Reshaping a minibinder for a HupH domain

A lone histidine, on one of the target's strands, offered the only aromatic ring at this binding site. The target was a HupH hydrogenase expression protein C-terminal domain-containing protein from Pseudomonadota, and its partner was a 71-residue minibinder. All structures and outcomes here were computed, and none was measured in an experiment.

The target sequence: MNGNAAPLLHEIAALLDSLARTGEGGSVQLNGLPLLPGDYEALQEALGEGELSAELQALGLTQIRETALHGVWWVTHRNSAHEVMTESIEVTRCPALLQTPAEDVSEAAQRLRERLQAN

The starting binder: MSRDMRLGLKILDGTAQNPKNREQMRRSLVDGEDVPFTNPDAKVLADIIKELLKESDNEEFKKAIKEILSQ

That histidine, H77, lay against I11 on the binder's first helix, which made most of the contacts. The binder's third helix reached the target's L59, N79 and M85. Each mutant was made from, and compared with, the best design so far, the incumbent.

For the binder carrying G14T, predicted association with the target was strongly disfavored relative to the start. This first-helix glycine had grazed the target's Q29, N31 and T86, and with threonine the binder could not be placed reliably. A branched side chain may not have fitted so close to the target.

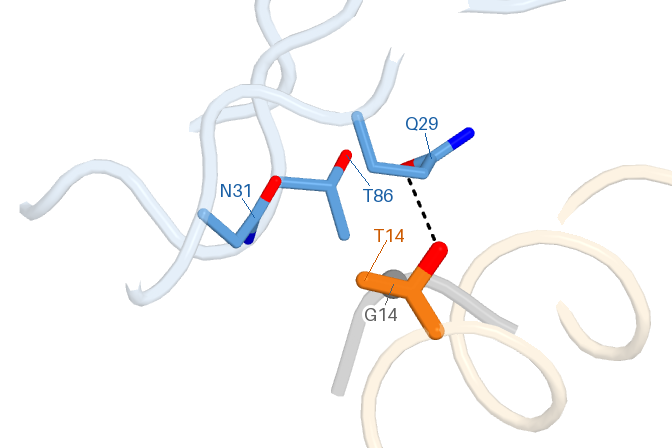
G14T beside the target's Q29, N31 and T86, with the old residue in gray, the new in orange and the target's in blue. Throughout, dashed lines are the polar contacts of just the one model drawn; the text goes by what most predictions agree on, which may be fewer bonds.

R6L/K10S probably improved binding, going by the prediction, and became the incumbent. On the first helix, R6 had rested against the target's P101, whereas leucine brushed A96, L97 and P101. Serine gave up K10's hydrogen bond to the target's S88 and salt bridge to E90 for a hydrogen bond to H77. A short polar group may have suited the histidine, but neither mutation could be credited alone.

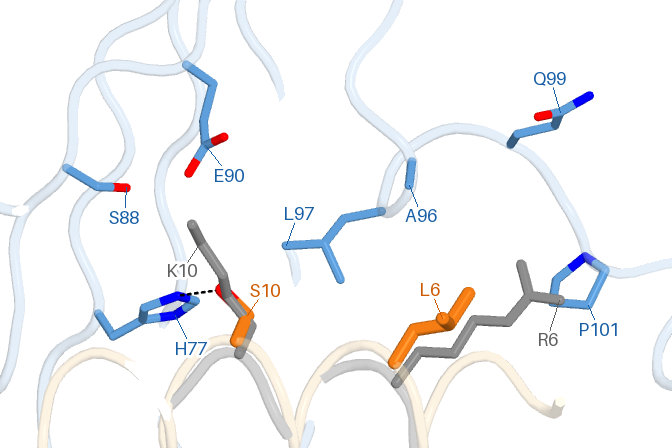
R6L/K10S with the target's H77, S88, E90, A96, L97 and P101.

Predicted binding under D41F was severely impaired. On the third helix, aspartate had hydrogen-bonded to the target's N79 and nestled against N79 and M85. The mutant had no dependable bound arrangement, perhaps because phenylalanine added bulk and could not supply that bond.

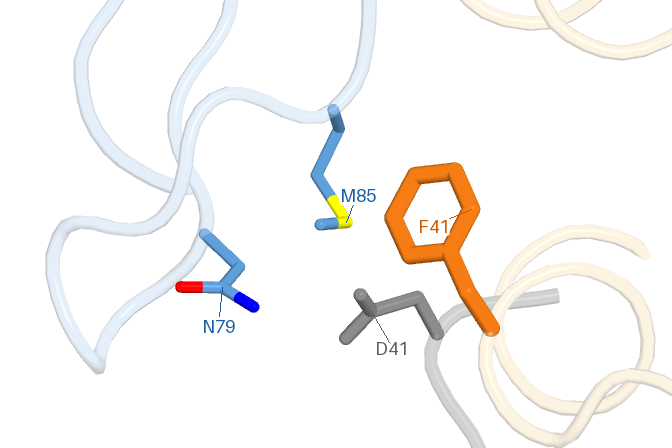
D41F with the target's N79 and M85.

The computed outcome of D13P was a loss of binding. The binder's hydrogen bond to the target's Q29 dwindled to a glancing contact, and proline may also have strained the first helix. New contacts from the binder's S10 and Q17 to the target's L97 and G32 backbone, respectively, did not compensate.

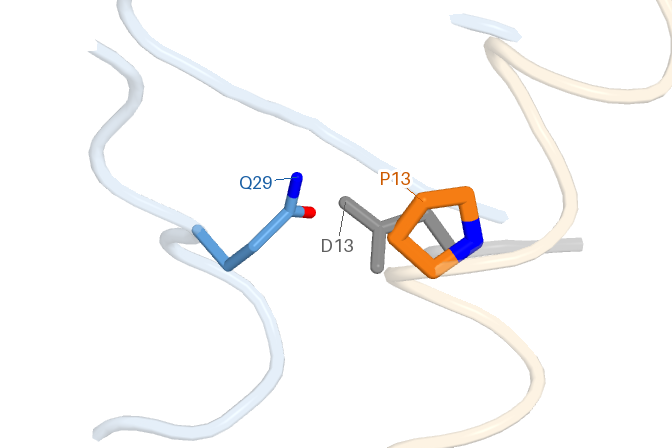
D13P with the target's Q29.

If I had to sum up the prediction for Q17K/D41Y in a word, it'd be worse, and by a wide margin. The binder's Q17 had leaned on the target's Q29, and its D41 had bonded to N79, but the mutant gave no trustworthy complex. The echo of D41F made the aromatic ring a suspect, although lysine could have contributed.

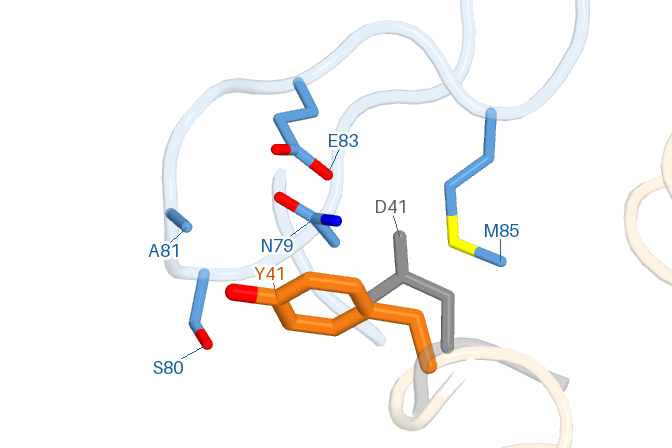
D41Y with the target's N79, E83 and M85.

With I11M/G14R, modelled association was heavily disfavored relative to the incumbent. The binder's I11 had sat against the target's L59 and H77, one helical turn from the glycine. No reliable placement emerged. Crowding by arginine would fit the G14T result, but methionine's share was unknown.

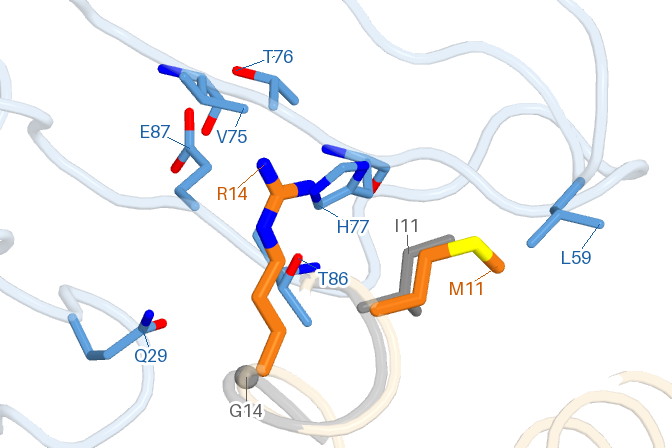
I11M/G14R laid onto the earlier design's pose, with the target's Q29, L59, H77 and T86.

I11L probably impaired binding, according to the model. Leucine kept the contacts with the target's L59 and H77 and added M85, so the contacts did not explain the loss. Isoleucine's branching may simply have fitted better.

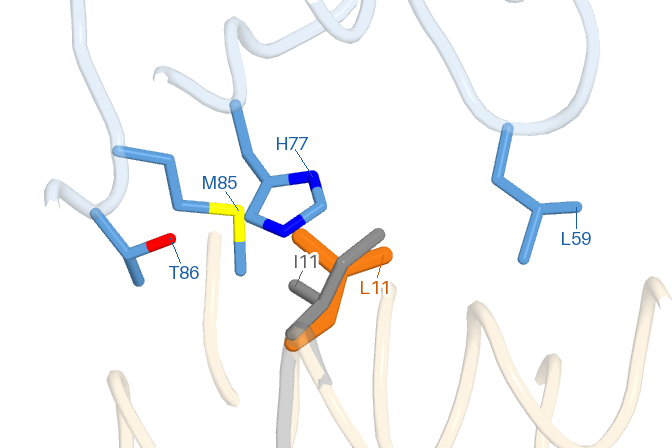
I11L with the target's L59, H77, M85 and T86.

Binding under R3T was predicted to be impaired. At the start of the first helix, arginine had lain against the target's L56 and P101 and hydrogen-bonded to T100 and the L97 backbone, while its own backbone bonded to D104. Threonine bonded only to D104, and was presumably too short to span the patch.

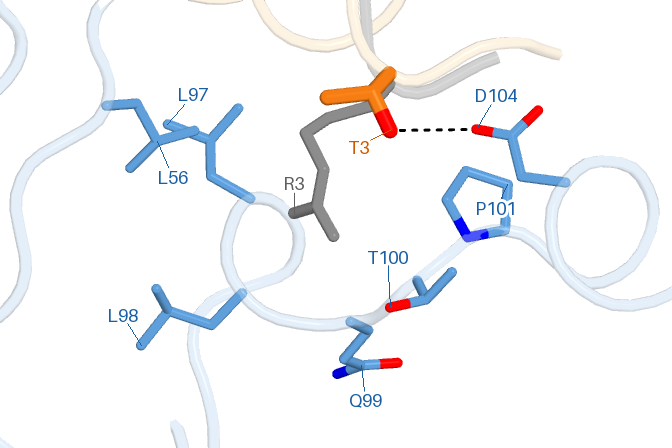
R3T with the target's L56, L97, T100, P101 and D104.

The outcome of G8W was no real change in predicted binding, so the incumbent stayed. This first-helix glycine had scarcely reached the target's L59, while tryptophan covered A58 and L59. The binder's V44 gained contact with L59 as its L7 lost it, suggesting a roughly even trade of hydrophobic packing.

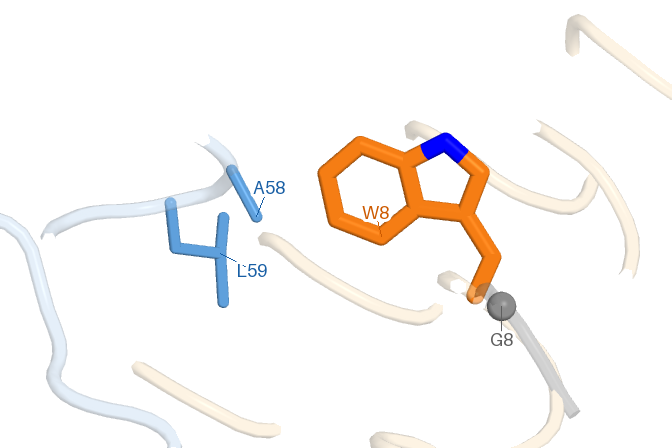
G8W with the target's A58 and L59.

In a word, the prediction for G14A was worse, and greatly so. Adding just a methyl group near the target's Q29, N31 and T86 left the binder without a credible docked position. Since alanine generally favors helices, lack of room seemed the likeliest cause.

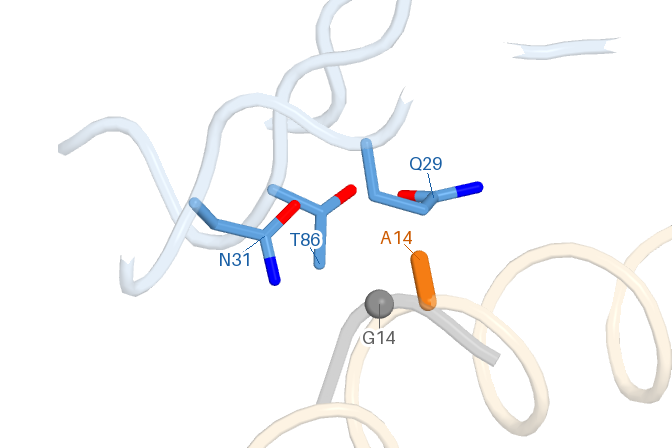
G14A with the target's Q29, N31 and T86.

For the binder carrying M1W, computed association was disfavored relative to the incumbent. The terminal methionine had skimmed the target's P101 and E103, and the mutant made a backbone hydrogen bond to E103. The ring found no packing partner, but the contacts gave no clear reason for the decline.

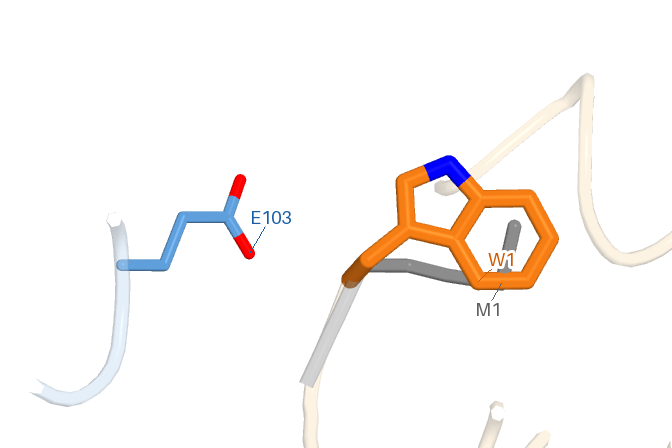
M1W with the target's E103.

I48F probably improved binding in the model, and it joined R6L/K10S in the incumbent. Both side chains met the target's L59 from the third helix, though the binder's L7 lost its contact with that leucine. The broader phenylalanine ring may have covered this hydrophobic loop residue more effectively.

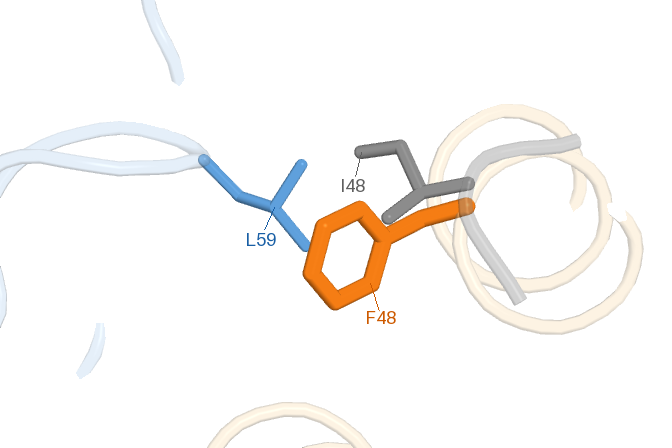
I48F with the target's L59.

Predicted binding under Q17E was preserved, and the mutation was not kept. Glutamate lay against the target's Q29 as glutamine had, suggesting that this first-helix contact tolerated a negative charge on a similar shape.

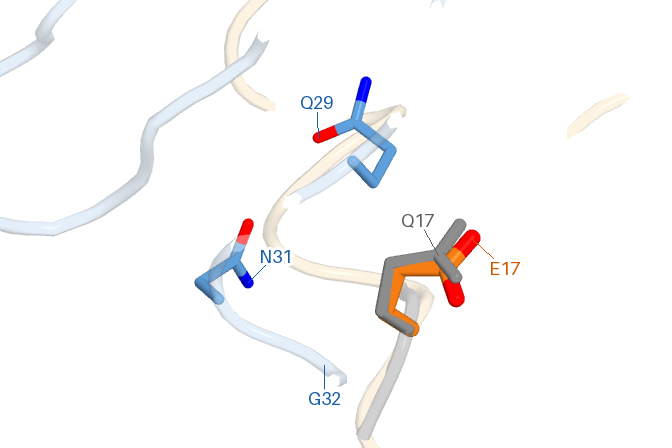
Q17E with the target's Q29, N31 and G32.

The expected outcome of R3E was a loss of binding. Glutamate retained the contact with the target's P101 and the backbone bond to D104, but lost L56 and the bond to L97. It also put a negative charge near D104, which likely added repulsion. Contacts gained by the binder's M1 and S10 did not make up the difference.

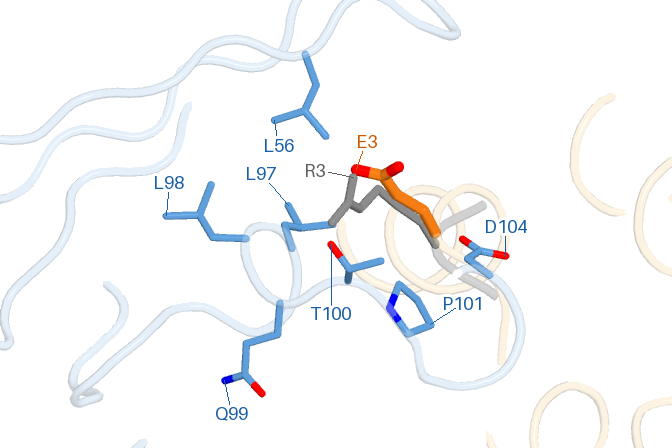
R3E with the target's L56, L97, P101 and D104.

My word for the G14N prediction would be worse, by a long way. In this incumbent, the glycine backbone had hydrogen-bonded to the target's N31. Asparagine bonded to Q29 and N31 and pressed against T86, yet the binder's S10 lost its bond to the target's H77. Making room for a side chain may have shifted the helix, costing more than the new bonds returned.

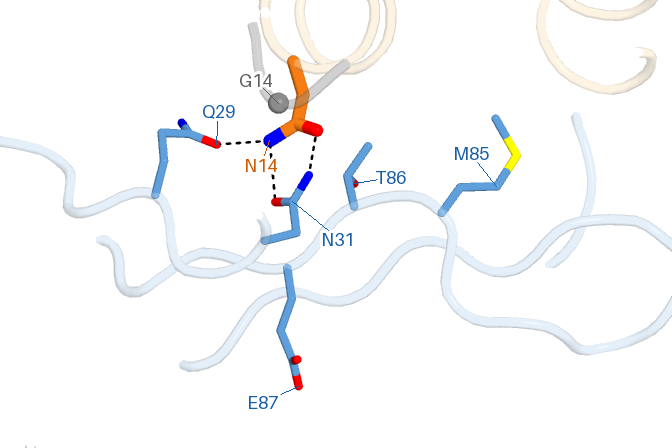
G14N with the target's Q29, N31 and T86.

With V44M, predicted association was on par with the incumbent, which stayed. On the third helix, a faint contact with the target's L59 gave way to packing against M85, and the binder's D41 no longer sat near the target's like-charged E83. Neither change brought an evident net benefit.

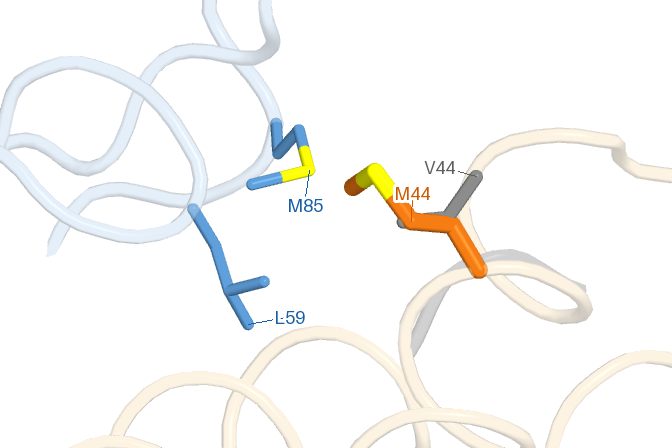
V44M with the target's L59 and M85.

T15L probably improved binding, as computed, and was carried forward. Threonine had only grazed the target's T86 from the first helix, whereas leucine settled against it, plausibly thanks to its longer nonpolar reach. The binder's M1 also gained a backbone hydrogen bond to the target's E103, and its D41 was no longer close to E83, so the benefit may have been partly indirect.

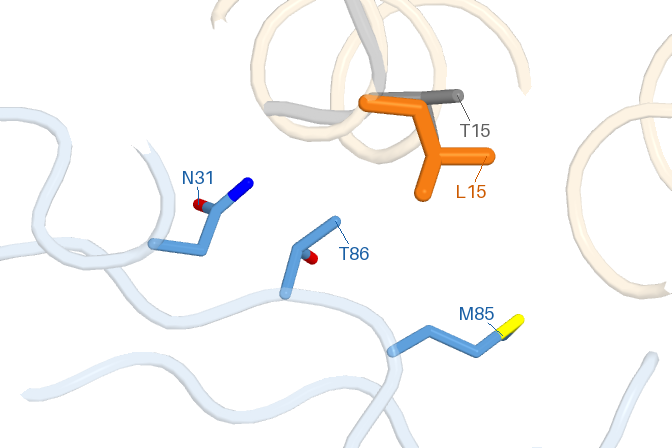
T15L with the target's N31, M85 and T86.

Modelled binding under D13W was preserved, leaving the incumbent in place. Tryptophan exchanged a hydrogen bond with the target's Q29 for packing against it. Unlike proline, it apparently offered a fair substitute for the lost bond.

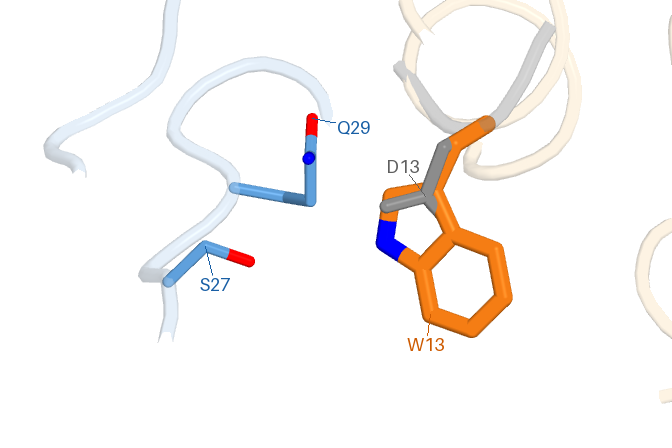
D13W with the target's S27 and Q29.

The best design overall carried R6L/K10S/T15L/I48F. It was predicted to bind far better than the start, with a confidently modelled interface.

Its sequence: MSRDMLLGLSILDGLAQNPKNREQMRRSLVDGEDVPFTNPDAKVLADFIKELLKESDNEEFKKAIKEILSQ

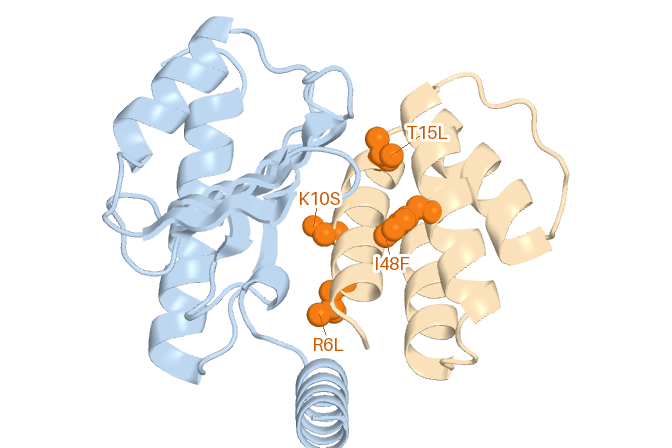
The final complex, with the target in pale blue, the binder in pale orange and the side chains that differ from the start as orange spheres.

For this target, the predictions favored a close-fitting first helix. On the binder, that meant arginine at position 3 to reach the target's L97, T100 and P101, isoleucine at 11 against H77, glycine at 14, and leucine at 15 against T86. Leucine at 6 and serine at 10 were favored as a pair, with serine bonding to the target's H77. On the third helix, the preference was for aspartate at 41 to bond with the target's N79 and phenylalanine at 48 to cover L59.

Binder positions 8, 17 and 44 each accepted a substitution without predicted gain, as did 13 with tryptophan. The predictions argued against tryptophan at 1, a short or acidic residue at 3, leucine at 11 and proline at 13, and most strongly against an aromatic ring at 41 or any of the side chains tried at 14.